The target is the E3 ubiquitin-protein ligase TRAIP: MPLRALCTICSDFFDHSRDVAAIHCGHTFHLQCLIQWFETAPSRTCPQCRIQVGKRTIINKLFFDLAQEEESVLDAEFLKNELDNIRAQLSQKEREKRDSQDHLLTVCIKVLEIFSA

The starting design is a 92-residue minibinder: MSPRRRKLIALLRFSERQIRRTRAFYRRESAWSGGYQRAMQRRARRAGGENAAAYAELLRLIRIAQQEVREIFEEFMAYYTRAARLAREILA

In silico complex, binder last:
Amino acid sequence: MPLRALCTICSDFFDHSRDVAAIHCGHTFHLQCLIQWFETAPSRTCPQCRIQVGKRTIINKLFFDLAQEEESVLDAEFLKNELDNIRAQLSQKEREKRDSQDHLLTVCIKVLEIFSA
Amino acid sequence: MSPRRRKLIALLRFSERQIRRTRAFYRRESAWSGGYQRAMQRRARRAGGENAAAYAELLRLIRIAQQEVREIFEEFMAYYTRAARLAREILA
């Protein structure tokens, strides 16, 4: 399966229509998304790993040669992966919901002990 | 200050911190999931055939994930708001 990459700020694939930038930590984003991130954040850090970013440490244009596959085939492979990913996330969120309910029950018991005293 | 009163003040301050943290987390999670949802909607508009059905299923699952986060958020908010209110009433 070919490597696929996307901007985690906007969740779109990289393609030739939008400039791609890289930070010296190795993380990549659409250039415009990264600029907006820096304009709204209190510090100039990588959105994913939080390392400090200097002016000269950004490669502001990355170029890719695209695999010669039909767009429909690329979308199908992308969708299979995204469906697998969201199903895994849902399973994790269901576990987190159960854990959160257990946590709140424990805290509730401690609160009742305070109010019963 | 009595030990019981100290515990109630601590509970009140803890509950208020949890309310702020829960709101901030929910806003960030909602913004990120909304961005993903919008990106998938844009791709879905260009898709046809079997890909269109797959995008519809993906968008359905995104909504379910958003609902799960909202339910956790609402449960935490309801609990900590009530705990803070009760602590304030007893301390007053």

The binder's two helices lie along a helical stretch of TRAIP from S72 to F115 and reach its terminal A117. The site mixes hydrophobic and charged side chains. All structures and binding effects here are computed, not measured. Each variant carries one binder mutation and is compared with the parent, the best design so far.

Binder L58 rests against target E82, L83 and I86. Does L58Y enhance affinity, reduce it or leave it alone?

It is predicted to be neutral. Tyrosine meets the same three residues, so the position seems to have room for a ring without profiting from it.

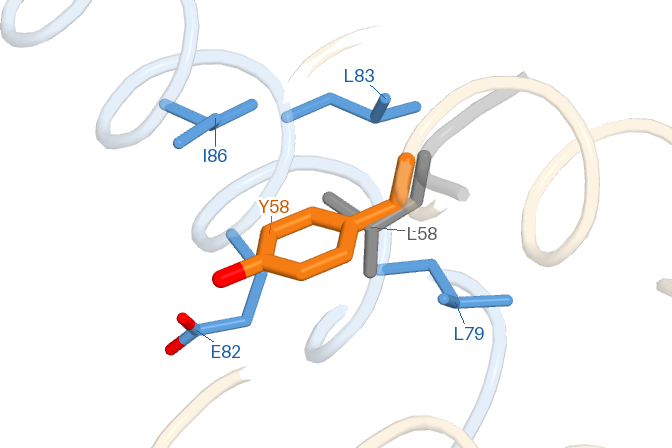
L58Y beside target L79, E82, L83 and I86, with the old side chain gray, the new one orange and target residues blue. Only one of the repeated predictions is pictured each time, with dashes for its possible hydrogen bonds; the discussion ignores those that don't recur across predictions.

Binder Y36 lies against target E82 and hydrogen-bonds to it. Is binding up, down or flat after Y36T?

Far down, in the prediction. The variant cannot be placed reliably on the target, so its contacts are unknown. Threonine is probably too short to replace either the ring's packing or its hydrogen bond.

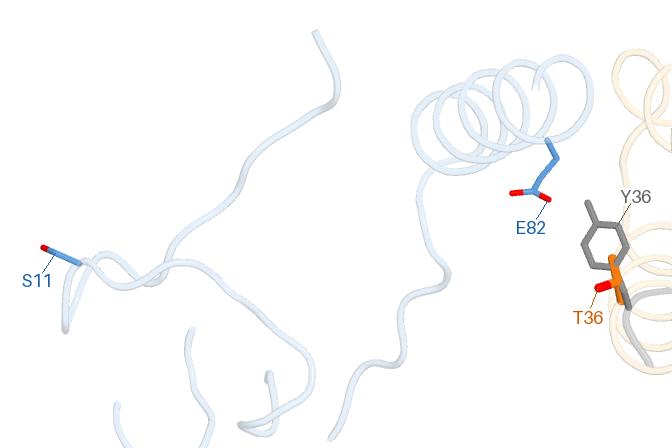
Y36T, with target S11 and E82.

Binder R46 makes no lasting contact with the target. What would you expect from R46P?

Expect roughly unchanged binding. Proline makes no lasting contact either, and its tendency to disrupt helices has no evident cost here.

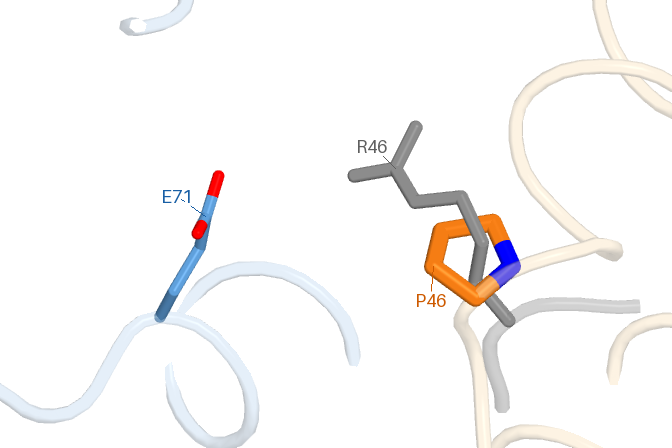
R46P, with target E71.

Binder E71 forms a salt bridge with target K97. Is the E71D variant a better binder than the parent?

No, they are predicted to be on par. The shorter aspartate still pairs with K97 and also rests against it, so either acid seems to serve.

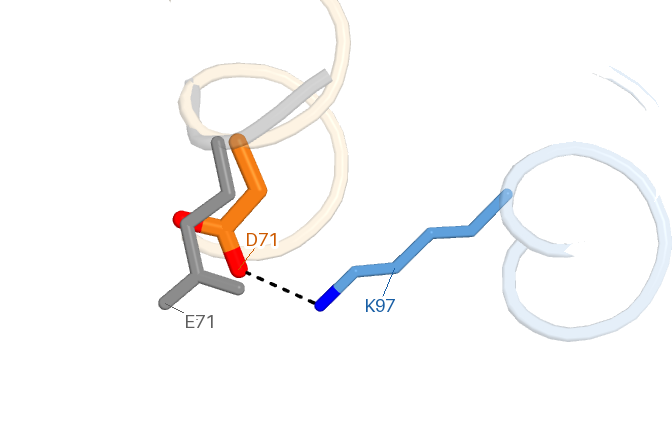
E71D and target K97, with the old binder overlaid on the new pose.

Binder F76 sits against target S100 and L104. Would F76Y loosen the binder's hold?

No, the modelled hold is about the same. Tyrosine keeps both contacts and adds target H103, which suggests that the shared ring matters more than the hydroxyl.

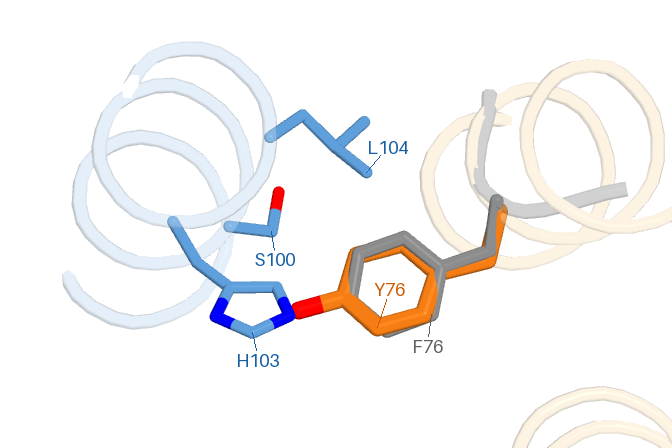
F76Y, with target S100, H103 and L104.

Binder R43 touches target F13 and F78 and forms a salt bridge with D75. Would you class R43F as affinity-enhancing, reducing or neutral?

Affinity-reducing, by prediction. Of those partners, phenylalanine keeps only F78. Binder Y55 also loses its hydrogen bond to target D75, and binder E68 its bridge to target K97. Depriving D75 of two polar partners is a likely cause.

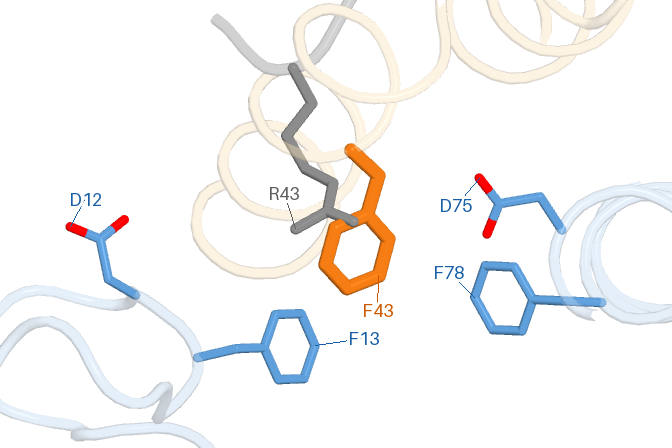
R43F, with target D12, F13, D75 and F78.

Binder L11 contacts target V111. Does binding rise, fall or stay level with L11V?

Predicted binding rises, and this variant becomes the parent. Valine still meets V111. Elsewhere, binder N51 gains contact with target A76 and binder E75 hydrogen-bonds to target Q101, while binder Y79 leaves target V107. The smaller side chain may let the helices settle better, though the local contacts do not explain the gain.

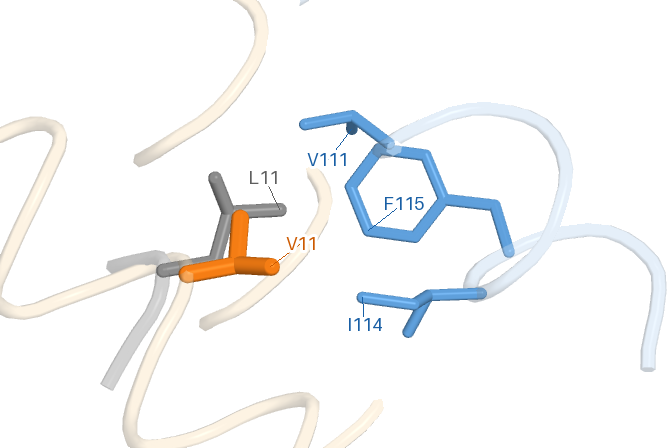
L11V, with target V111, I114 and F115.

Binder R4 hydrogen-bonds to the backbone of target F115 and A117 and leans on A117. What should happen with R4L?

Expect weaker binding. Leucine only grazes target I114, and its side chain cannot donate hydrogen bonds, so the binder probably loses an anchor at the end of the target chain.

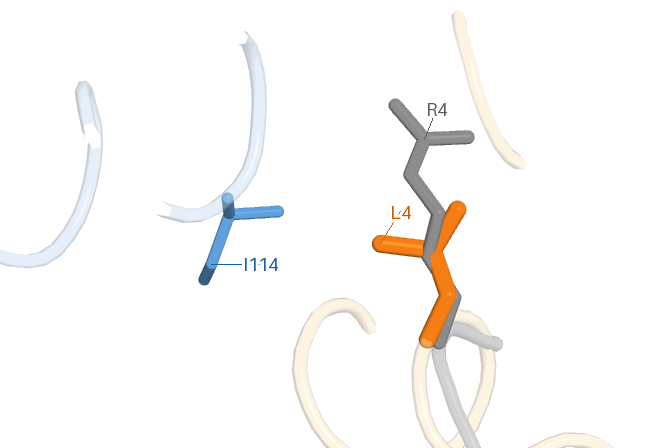
R4L and target I114, with the old binder overlaid on the new pose.

Binder E68 forms a salt bridge with target K97 and sits near the like-charged target E94. Does E68V make a better binder than the parent?

Yes, it is predicted to bind better, and it is carried forward with L11V. Valine nestles against target K93, E94 and K97. Relief from repulsion, together with packing against the carbon stems of these charged residues, plausibly outweighs the lost bridge.

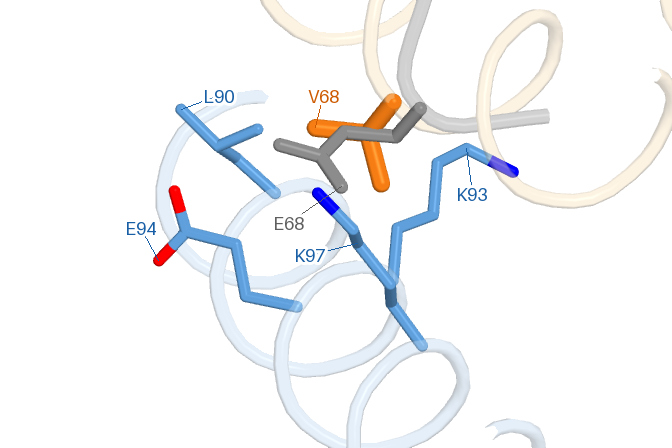
E68V, with target L90, K93, E94 and K97.

Binder I90 lies against target F115. Would you expect I90A to weaken the grip?

No, the computed grip hardly changes. Alanine only brushes F115, but other binder residues, such as L8 and L86, may cover that ring well enough.

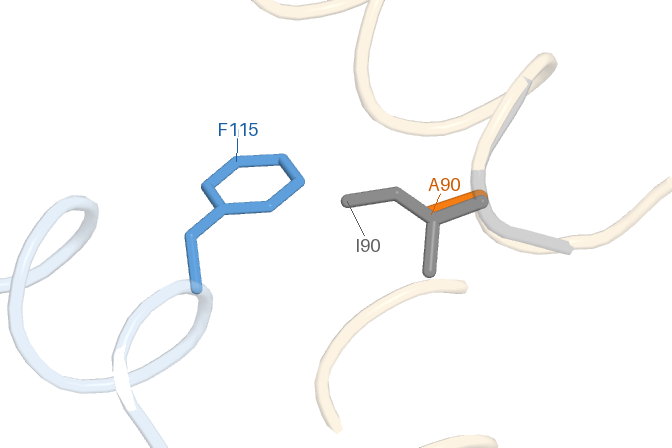
I90A and target F115, with the old binder overlaid on the new pose.

Binder E29 pairs with the opposite charge of target K93. Is E29D favorable, unfavorable or neutral for affinity?

Neutral, as modelled. Aspartate preserves the salt bridge, probably because the flexible lysine can adjust to a shorter partner.

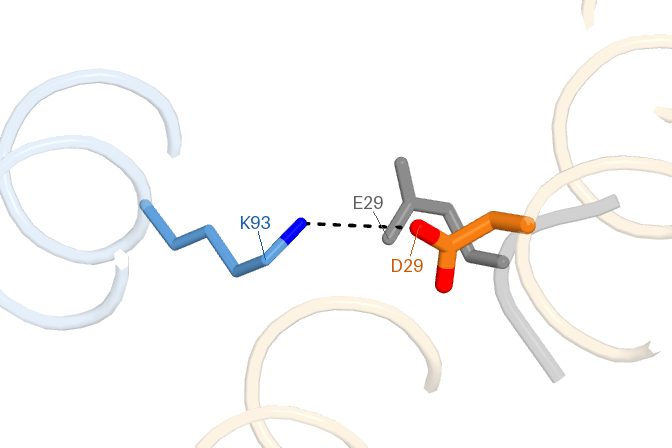
E29D, with target K93.

Binder R46 has no steady partner on the target. Up, down or flat: where does binding go with R46F?

The prediction is flat. Phenylalanine finds no steady partner either, so its ring apparently adds nothing to the interface.

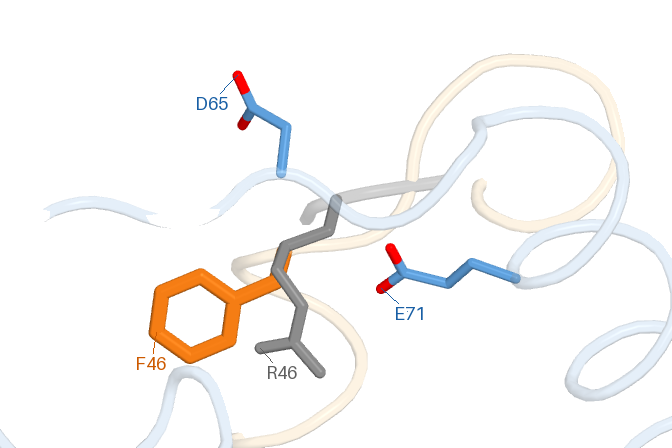
R46F, with target D65 and E71.

What would you expect if R46H replaced that same unengaged arginine?

Expect much the same binding. Histidine also forms no lasting contact. With proline, phenylalanine and histidine all neutral, this position appears to lie outside the working interface.

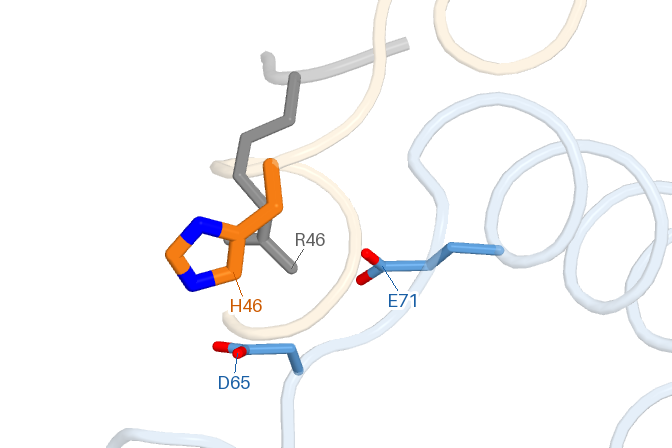
R46H, with target D65 and E71.

Binder A65 touches only target K93 in the parent. Is the A65F variant the better binder of the two?

Yes, by prediction, and it becomes the parent. Phenylalanine spans target Q89, L90 and K93. The ring likely fills space that alanine leaves open, burying more surface along the target helix.

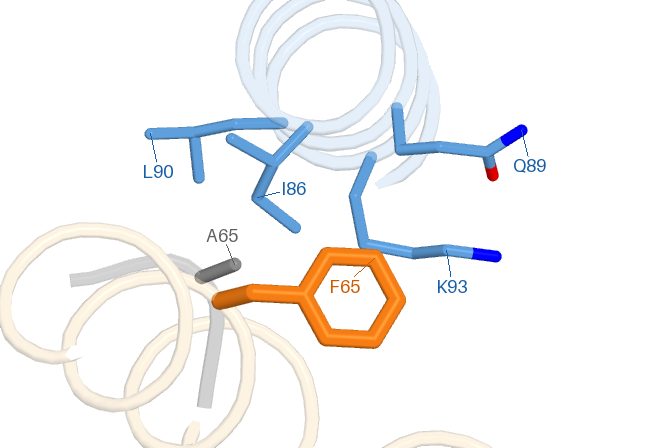
A65F, with target I86, Q89, L90 and K93.

Binder F14 rests on target V107. Is F14Y likely to loosen the hold?

No, the predicted hold is essentially unchanged. Tyrosine trades the V107 contact for a hydrogen bond to target H103, while binder F76 and Y80 lose their packing with H103 and V107, respectively. Gains and losses may cancel.

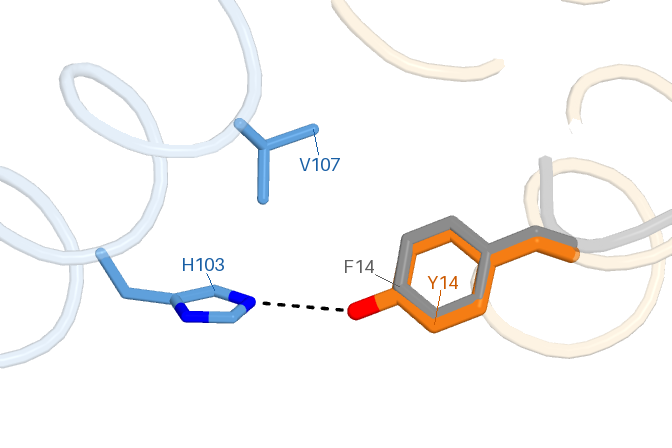
F14Y, with target H103 and V107.

Binder A54 sits against target L79. How would you categorise the effect of A54G on affinity?

As neutral, in the prediction. Glycine only skims target L79 and L83, so alanine's methyl group seems to contribute little. A regained hydrogen bond from binder N51 to the backbone of target S72 may also compensate.

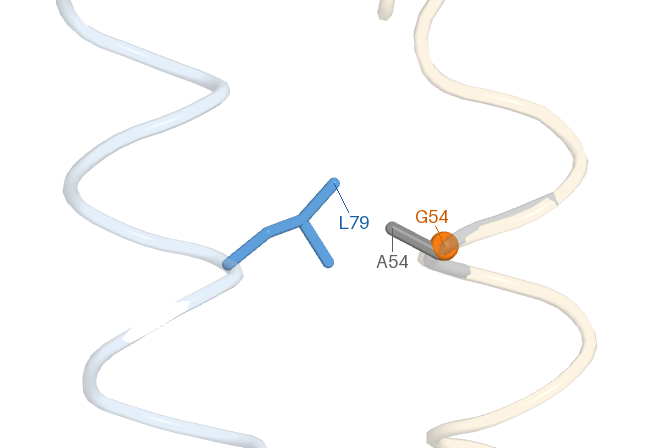
A54G and target L79, with the old binder overlaid on the new pose.

Binder F25 makes glancing contact with target K93 and E96. Does F25M send binding up, down or neither?

Neither, as computed. Methionine has no persistent target contact, and the ring probably offers little to lose.

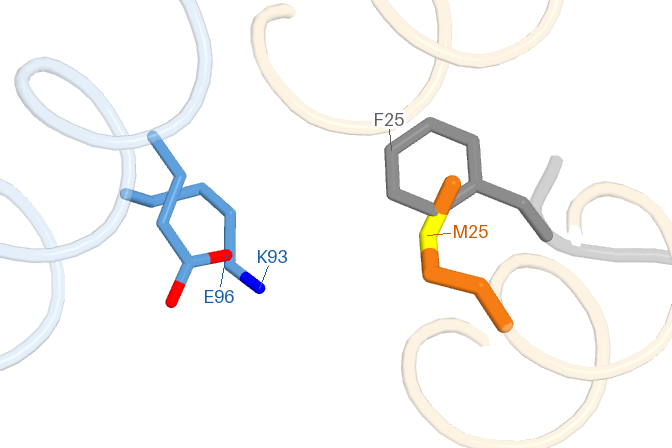
F25M, with target K93 and E96.

Binder E75 leans on target L104. What should E75Q do to binding?

Expect little change. Glutamine lightly touches target K97, Q101 and L104, and the charge seems dispensable. New contacts elsewhere, from binder E29 and W32 to target R50 and from W32 to the backbone of target P47, bring no evident benefit.

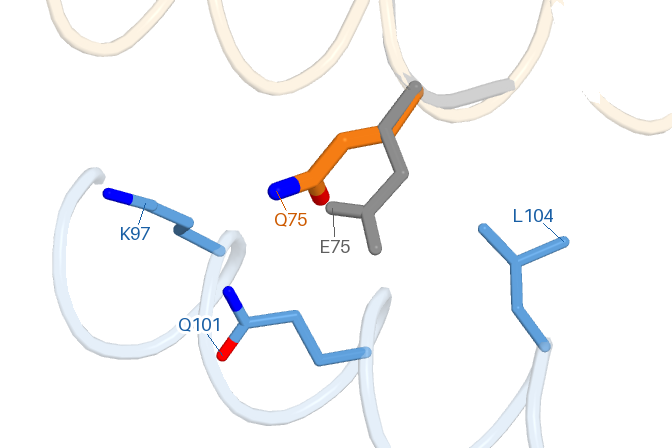
E75Q and target K97, Q101 and L104, with the old binder overlaid on the new pose.

The best design overall is L11V+E68V+A65F. It is predicted to bind far better than the start, and its interface is modelled with confidence.

Its sequence is: MSPRRRKLIAVLRFSERQIRRTRAFYRRESAWSGGYQRAMQRRARRAGGENAAAYAELLRLIRIFQQVVREIFEEFMAYYTRAARLAREILA

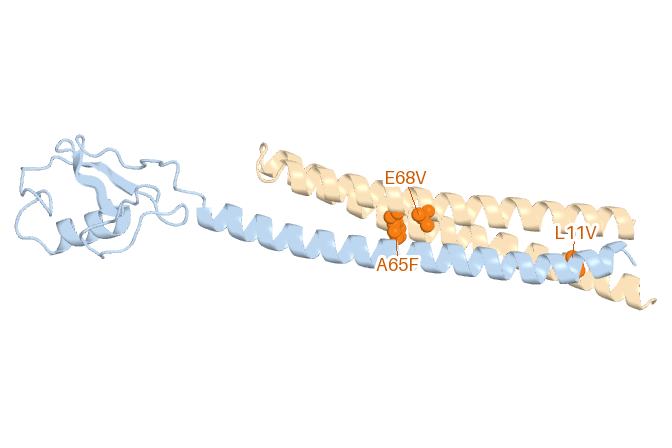
The final complex, with the target pale blue, the binder pale orange and the side chains that differ from the start as orange spheres.

What, then, does TRAIP want from a binder?

The predictions favor hydrophobic packing along its helix, even across the charge-rich stretch from target Q89 to K97. There they prefer a large ring at binder position 65 and a compact nonpolar residue at 68, where an acid would sit close to target E94. Size has to suit the spot, since valine beats leucine at binder position 11, opposite target V111. Binder L8, L61, Y79 and Y80 extend the modelled packing, though no variant tests them.

The predictions also favor keeping three polar anchors with long reach: binder Y36 against target E82, binder R43 against target D75, and binder R4 against the target's terminal backbone. Binder position 46 accepts varied side chains, and the substitutions tried at 14, 25, 29, 54, 58, 71, 75, 76 and 90 make little difference. The changes to avoid are swapping either anchoring arginine for a hydrophobic residue and, above all, cutting Y36 down to a short side chain such as threonine.